# Nanobody mutations against an ABM domain-containing protein

The target was an ABM domain-containing protein from Actinomycetota.

Target sequence: MTVVKINAITVPAGQGPELEARFAARFAQGCMGDVDGFLGYELLRPVAGDTRYFVYTRWESDAAFQAWRTDGREAAHCDSSSPQVGTGADLLEFEAIDLAASPAAAAEG

Starting nanobody, numbered sequentially along its chain: QVQLQESGGGLVQAGGSLRLSCAASGSVSSLLVMTWYRQAPGKQREWVATMLPKNKGLYASSVEGRFTLSRDNAKNTVYLQMNSLKPEDTAVYYCNLYQKGTDYWGQGTQVTVSS

Folding the sequences together gives this model.
């Protein structure tokens, strides 16, 4: 089951552009390209409703994320979980519900 | 493994110009990505500008329109052209290379803008 993991980063006023520049630098280095089960990420700038930046990540499964979190994160050194810009971060975790599938979708493979 | 060397700092009158250089050597990747920071006495380090591949430059709002990044790929060097300098631009300027999870820092170059 595809999962979404969001790192919600609190950024002091005026430091948003620096956070964006650091993520652009990491993206240009291709840091997450070889991570097993990783489906991509985006950096979301707040516009309304919340004031935090969101690192929106998609994974093939929770197991893929947990494997990266345990071993792969240190090897990749690309995760924003330790940003030099933000003052705090919360991890938000979701399962992507397949609205077209039956309740037994996990058994379909 | 990677060494960074800043140069080009000095004393200049307000309204003047300086060009800083940041040269990288050692195990530099094929994509040269460099960031300029500055720190004035008693203040926190402040992001100034980031050079990305394909000559894309990103700038802090306090310097946009006055500072311009450029690159010489043959020398693995990024330049920061600083025009219309103001006393508040006075700081030690540091370059940073982020490569494979490691931040490399130069030792800094002093820029002083007198009124």
């Amino acid at each position: 089951m595809t999962v979404v993991k969001i790192n919600a980063i609190t950024v002091p006023a005026g430091q948003g552009p620096e956070l964006e520049a650091r993520f652009a630098a990491r993206f240009a280095q291709g840091c997450m390209g070889d991570v097993d089960g990783f489906l991509g990420y985006e950096l979301l700038r707040p516009v309304a409703g919340d004031t935090r930046y969101f690192v929106y990540t998609r994974w093939e499964s929770d197991a893929a994320f947990q494997a990266w979190r345990t071993d792969g994160r240190e090897a990749a050194h690309c995760d924003s979980s330790s940003p030099q810009v933000g003052t705090g971060a919360d991890l938000l975790e979701f399962e992507a519900i397949d609205l077209a599938a039956s309740p037994a979708a996990a058994a379909e493979g | 493994q990677v060494q960074l060397q800043e140069s080009g700092g000095g004393l200049v009158q307000a309204g003047g110009s300086l060009r800083l250089s940041c040269a990288a050597s050692g195990s530099v990747s094929s994509l040269l990505v460099m960031t300029w920071y500055r720190q004035a006495p008693g203040k926190q380090r402040e992001w100034v500008a980031t050079m990305l591949p394909k000559n894309k430059g990103l700038y802090a709002s306090s310097v946009e329109g006055r500072f311009t990044l450029s690159r010489d790929n043959a020398k693995n060097t990024v330049y920061l052209q600083m025009n219309s300098l103001k006393p508040e631009d006075t700081a030690v300027y540091y370059c940073n290379l982020y490569q494979k999870g490691t931040d490399y820092w130069g030792q800094g170059t002093q820029v002083t803008v007198s009124s």

All structures and effects on binding described here were computed predictions, not experimental measurements.

## The CDR loops

The first candidate, L31F/L52P in CDR1 and CDR2, was predicted to bind far worse than the starting nanobody, which remained the incumbent. The backbone of binder L31 had hydrogen-bonded to target Q29, and L52 had rested against target A24. The mutant could not be placed reliably. Proline may have distorted CDR2, but neither mutation was isolated.

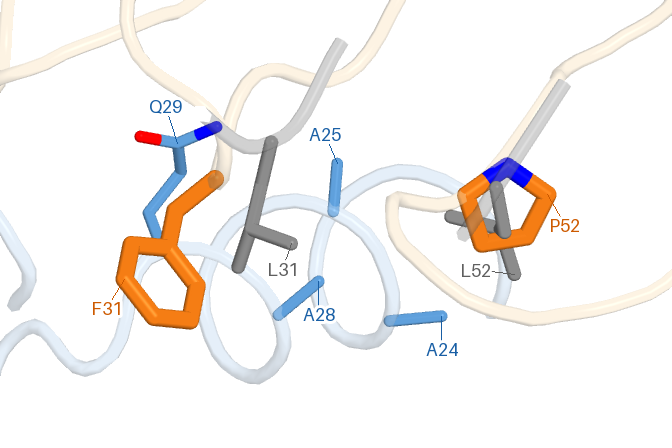
L31F/L52P laid onto the earlier pose, with old side chains gray, new ones orange, and target A24, A25, A28 and Q29 blue. In every panel, a dashed line is a polar contact in that particular model; a bond that most other predictions lack is treated as absent in the text.

T50M/L52I/K100H was strongly disfavored by the calculation. In the incumbent, T50 and L52 lay against target A21 and A24, while K100 in CDR3 grazed target H77. No dependable complex emerged. These alanines offer a shallow helical surface, which may have left little room for a long methionine.

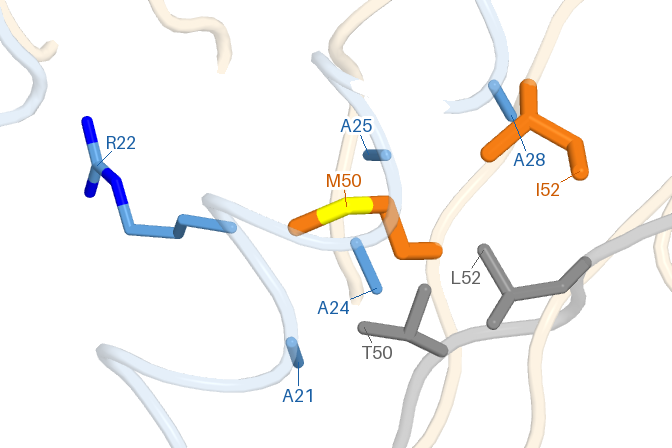
T50M/L52I beside target A21, R22, A24, A25 and A28.

L31I/Y98F was expected to leave affinity about unchanged and was not kept. Binder I31 lost the bond to target Q29. In CDR3, F98 stayed against target R26 but lacked tyrosine's hydrogen bond to the H77 backbone. It instead touched target C78 and bonded to Q29 through its own backbone, so gains may have offset losses.

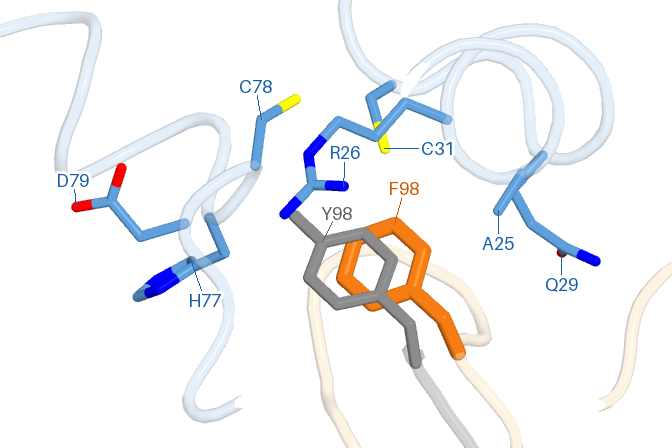
Y98F with target R26, Q29, H77 and C78.

The CDR3 pair G101Y/D103R was predicted to impair binding severely. Binder G101 had only brushed target H77, whereas D103 had formed a salt bridge with target R22. Reversing that charge could have caused repulsion, and tyrosine could have crowded the loop, but there was no reliable pose to distinguish these explanations.

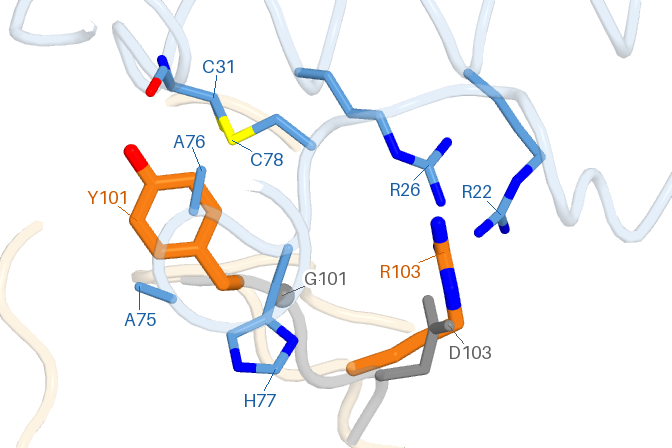
G101Y/D103R laid onto the earlier pose, near target R22, R26, A76 and H77.

For T50N/D103E, the calculation pointed to much worse binding. Binder T50 had contacted target A21 and D103 had paired with target R22, but the placement of their replacements was uncertain. Asparagine lacks threonine's methyl group and glutamate extends the charge farther out, so either could have disturbed the fit.

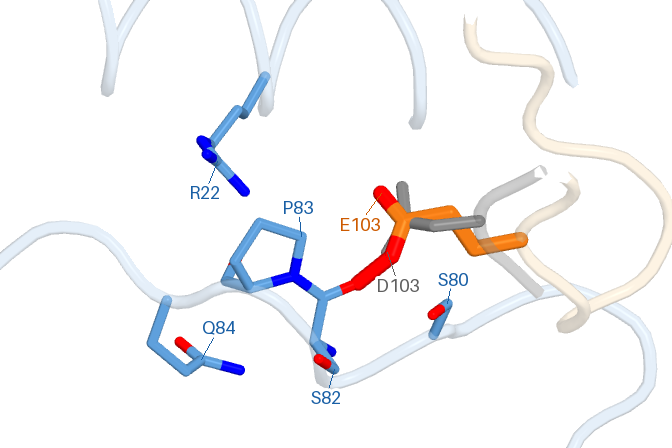
D103E with target R22, S80, S82, P83 and Q84.

## The target's alanine-rich helix and residues 75–82

L58W/Y98Q/G101K was predicted to improve binding and became the incumbent. In CDR2, L58 had reached only target A21, whereas W58 covered E20, A21 and A24. A broad indole ring plausibly suited this flat helix face.

In CDR3, Q98 gave up tyrosine's contacts with target R26 and H77. It bonded through its backbone to target Q29, hydrogen-bonded to the C78 backbone and touched S80. Where glycine had made little contact, K101 bonded to the backbone of target A75 and lay against A76. Binder V33 also gained target Q29, and framework Y37 met and hydrogen-bonded to target S82. No single mutation could be given the credit.

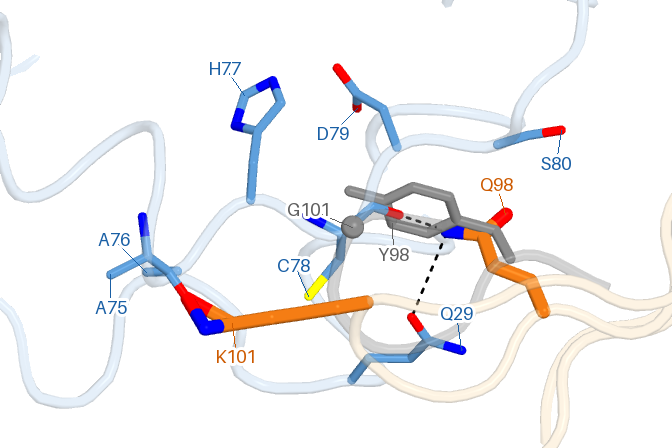
Y98Q/G101K among target Q29, A75, A76, C78 and S80.

L52V was expected to enhance affinity and was carried forward. Leucine at this CDR2 position had contacted target A24 and A25, while valine contacted A24 and A28, one helical turn apart. The shorter hydrophobic side chain probably sat more comfortably on the alanines, although binder K101 lost its contact with target A76.

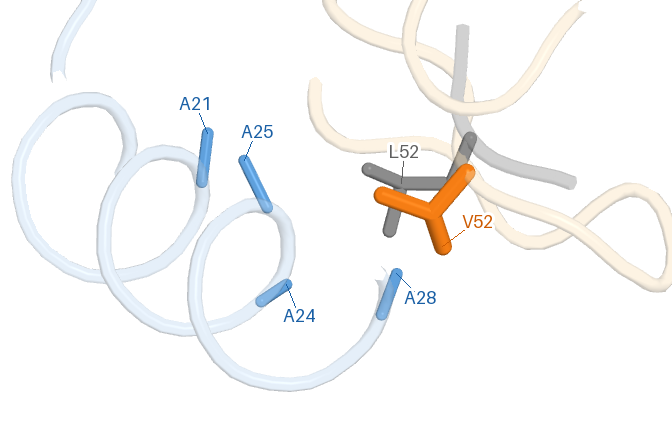
L52V facing target A21, A24, A25 and A28.

P53T/Y59L, both in CDR2, made no appreciable difference to predicted binding, and the incumbent stood. Binder T53 lacked proline's contact with target A28, and residue 59 remained at the fringe of target P17. Binder V52 also lost A28, and D103 lost a bond to the backbone of target S81. The contacts did not explain why these losses were tolerated.

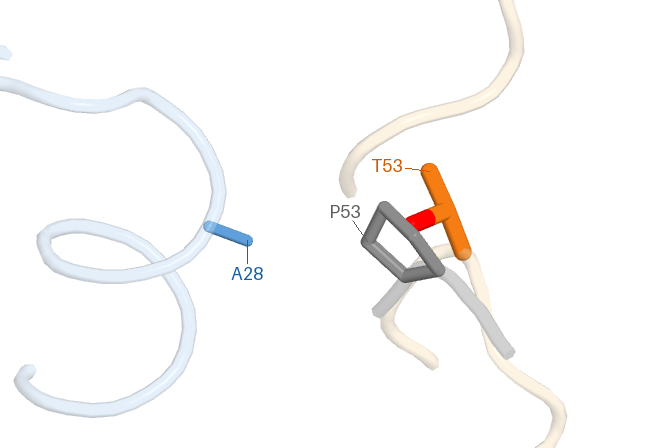
P53T near target A28.

V33Y/K101F was expected to reduce affinity sharply. In CDR1, V33 had contacted target A25 and Q29, whereas tyrosine spread over A24, A25 and A28. Binder K101 had by now only skimmed target C78, while phenylalanine met Q29, C31 and H77 and made a backbone bond to Q29. The pose shifted, giving binder Y37 and Q98 hydrogen bonds to target E18 and Q29, but separating framework W47 from target A21 and V52 from target A24 and A28. The added rings may have levered the nanobody out of its close fit.

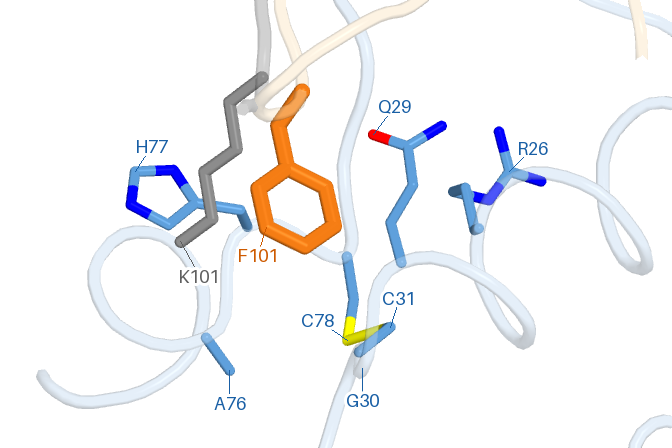
K101F with target Q29, C31, H77 and C78.

The calculation on V52S/Q98D/K100R disfavored it. Binder S52 touched target A25 in place of A24 and A28, and residue 100 remained peripheral. D98 formed salt bridges with target R22 and R26, where the incumbent's glutamine made only light contacts. As the pose moved, binder L31 and Y37 gained bonds to target Q29 and E18, but W58 lost its hydrogen bond and packing with target E20, and D103 lost target S81. The new charge pairs apparently did not repay those losses.

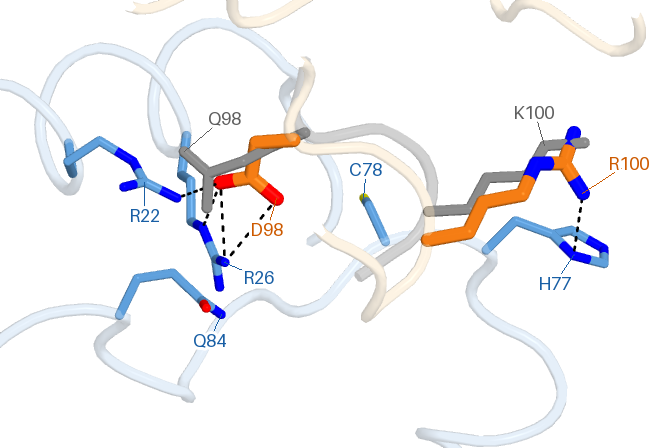
Q98D/K100R near target R22, R26 and H77, with the old binder laid onto the new pose.

K56R/D103E was favored by the calculation and replaced the incumbent. Neither lysine nor arginine at CDR2 position 56 engaged the target consistently. Binder D103 had touched target S80 and bonded to the S81 backbone; E103 kept that bond and added one to the S81 side chain, while V33 lost target Q29. Glutamate's reach was a plausible, though not isolated, cause. Its earlier appearance in a disfavored candidate had come with T50N, and at a stage when residue 103 faced target R22.

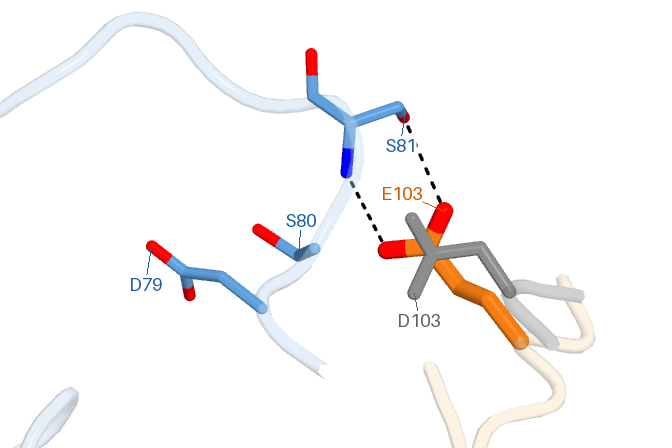
D103E beside target D79, S80 and S81.

The candidate V33P/Y59W/Q98R was predicted to bind worse. Binder P33 kept target A25 and added Q29, and W59 was as marginal to target P17 as tyrosine had been. R98 replaced glutamine's light contacts by lying along target Q29, C78 and D79 and bonding to the backbones of the latter two. These richer contacts did not explain the decline, which might have reflected strain from proline or the added charge.

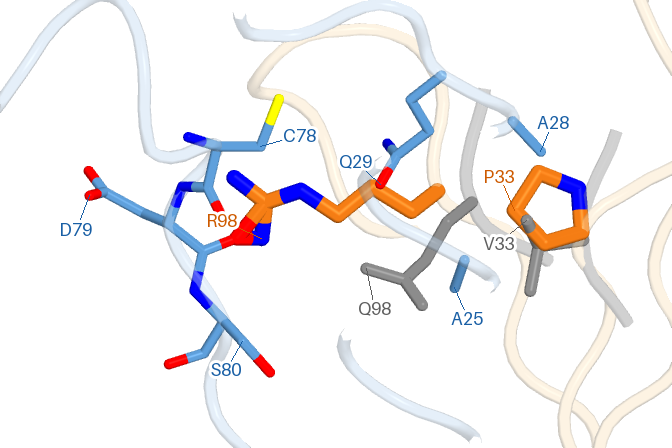
Q98R/V33P with target A25, Q29, C78 and D79.

## CDR2 and neighboring positions

P53I/W58L/Y59M was predicted to weaken binding greatly. Binder L58 retained only target A21, giving up tryptophan's coverage of E20 and A24 and its hydrogen bond to E20. I53 scarcely reached target A28, and M59 had no persistent partner. The pose shifted, and binder Y37 lost target S82 while E103 lost the target S81 backbone. Removal of the indole was a likely contributor, since the earlier changes at 53 and 59 had been tolerated.

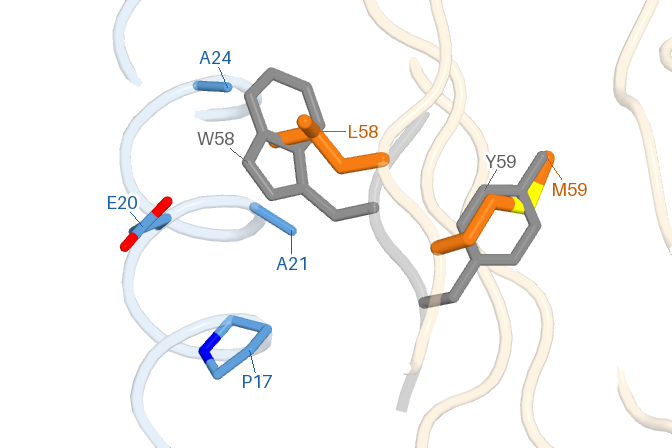
W58L/Y59M opposite target P17, E20, A21 and A24.

V52Q/P53W was heavily disfavored in the calculation. The incumbent's V52 and P53 had rested on target A24 and A28, and no trustworthy arrangement was found for the mutant. A longer polar side chain next to a bulky ring probably matched these small nonpolar residues poorly.

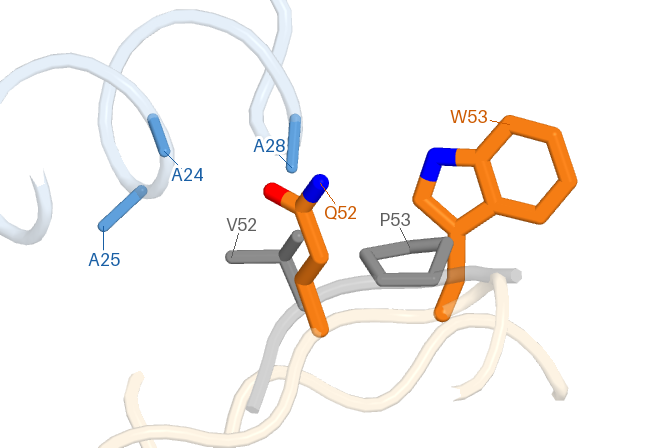
V52Q/P53W laid onto the earlier pose, beside target A24, A25 and A28.

M34L in CDR1 left predicted affinity essentially level and was not adopted. Neither residue made lasting contact with the target. This position usually points into a nanobody's core, where one hydrophobic side chain can often replace another.

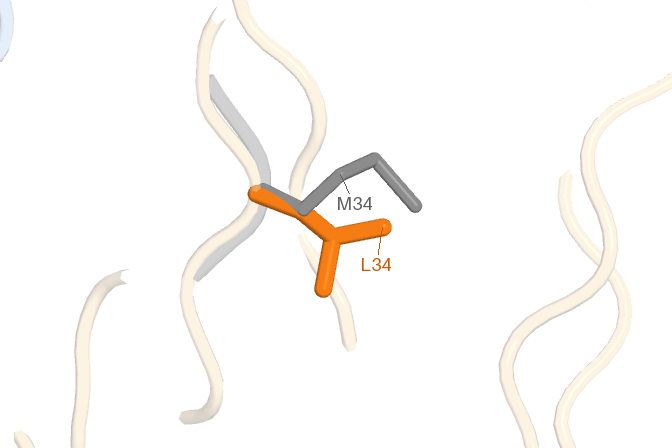
M34L, with no target residue close enough to be drawn.

With T50V/W58I/E103D, a large loss of affinity was expected. Binder V50 added target A25 to its A21 contact, but I58 held only A21 of tryptophan's former partners. The nanobody took a different pose, in which D103 paired with target R22 instead of bonding to S81. As with leucine, an aliphatic residue at 58 seemed a poor substitute for tryptophan, although the other mutations could have contributed.

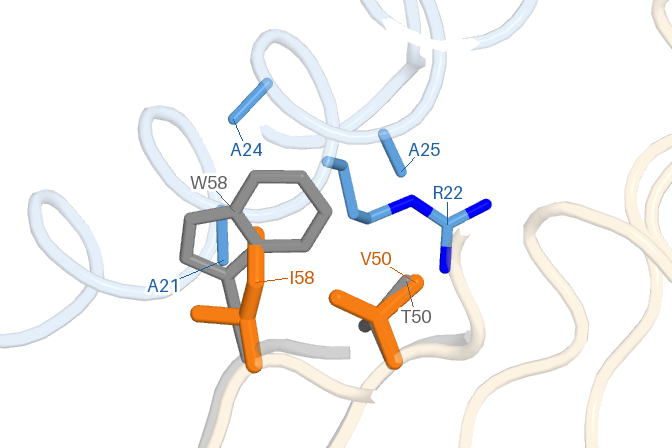
W58I/T50V near target A21, R22, A24 and A25, with the old binder laid onto the new pose.

## The rim of the interface

K100H was neutral in the calculation, so lysine was retained. Both side chains at this CDR3 position only grazed target Q29, suggesting that the interface depended little on the charge there.

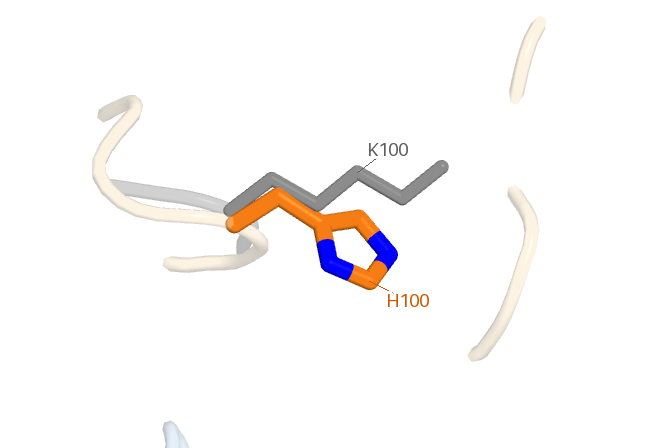
K100H, with no target residue near enough to appear.

Y59L alone was predicted to bind about as well as the incumbent and was not kept. Tyrosine and leucine each made only glancing contact with target P17. Binder V33 regained target Q29 without evident benefit.

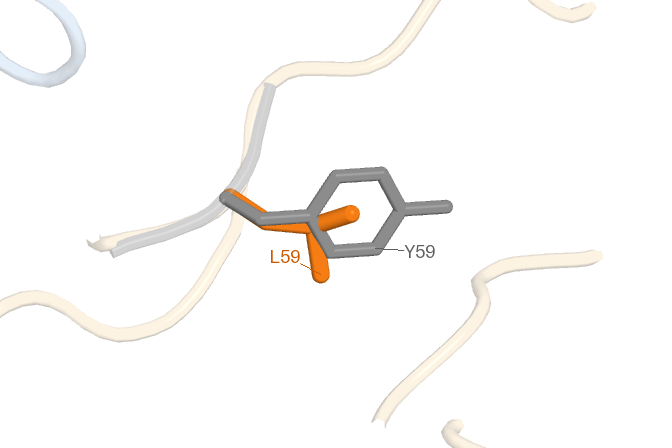
Y59L, with no target residue within drawing range.

L32A/Q98K was predicted to impair binding. In CDR1, A32 lost leucine's faint contact with target A28. Binder K98 bonded through its backbone to target Q29, in place of glutamine's loose contacts, and V33 and V52 gained target Q29 and A25, respectively. However, binder Y37 lost target S82 and E103 lost the target S81 backbone. The weaker hold on this loop may have outweighed the added helix contacts.

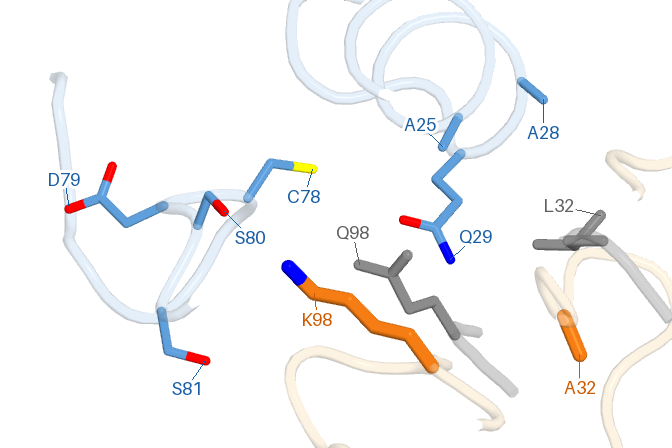
Q98K/L32A with target A28, Q29, C78, S80 and S81.

## The complete interface

The best design overall carried L52V/K56R/L58W/Y98Q/G101K/D103E. It was predicted to bind far better than the starting nanobody, with moderate confidence in the modelled interface.

Final sequence: QVQLQESGGGLVQAGGSLRLSCAASGSVSSLLVMTWYRQAPGKQREWVATMVPKNRGWYASSVEGRFTLSRDNAKNTVYLQMNSLKPEDTAVYYCNLQQKKTEYWGQGTQVTVSS

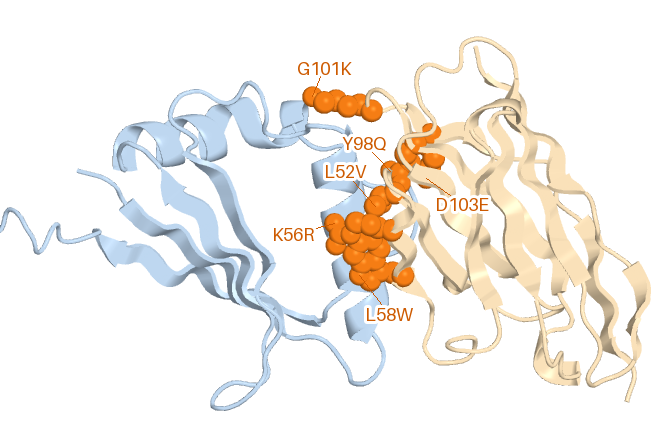
The whole final complex, with the target pale blue, the binder pale orange and side chains that differ from the start as orange spheres.

The predictions favored a binder that lay close against the target helix from P17 to Q29 while hydrogen-bonding to the loop at S81 and S82. On the helix, they favored broad rings at one end: binder W47 over target P17, E18 and A21, and W58 over target E20, A21 and A24. Compact residues suited the alanines, with binder V33, T50, V52 and P53 on target A25, A21, A24 and A28, respectively. Only the benefit of V52 was shown in isolation.

Along the target loop, the predictions favored polar groups with sufficient reach: binder Y37 for target S82 and E103 for target S81, with K101 against target C78 and an uncharged residue at 98. Binder positions 34, 59 and 100 tolerated the single mutations tried.

The features to avoid, all inferred from combined mutations, were bulky residues at binder 33, 53 or 101, replacements of T50, polar residues or proline at 52, smaller side chains at 58, either charge at 98 and a positive charge at 103. Extra local contacts, even salt bridges, were not favored when they came at the expense of the fit to the helix or the bonds to the serine loop.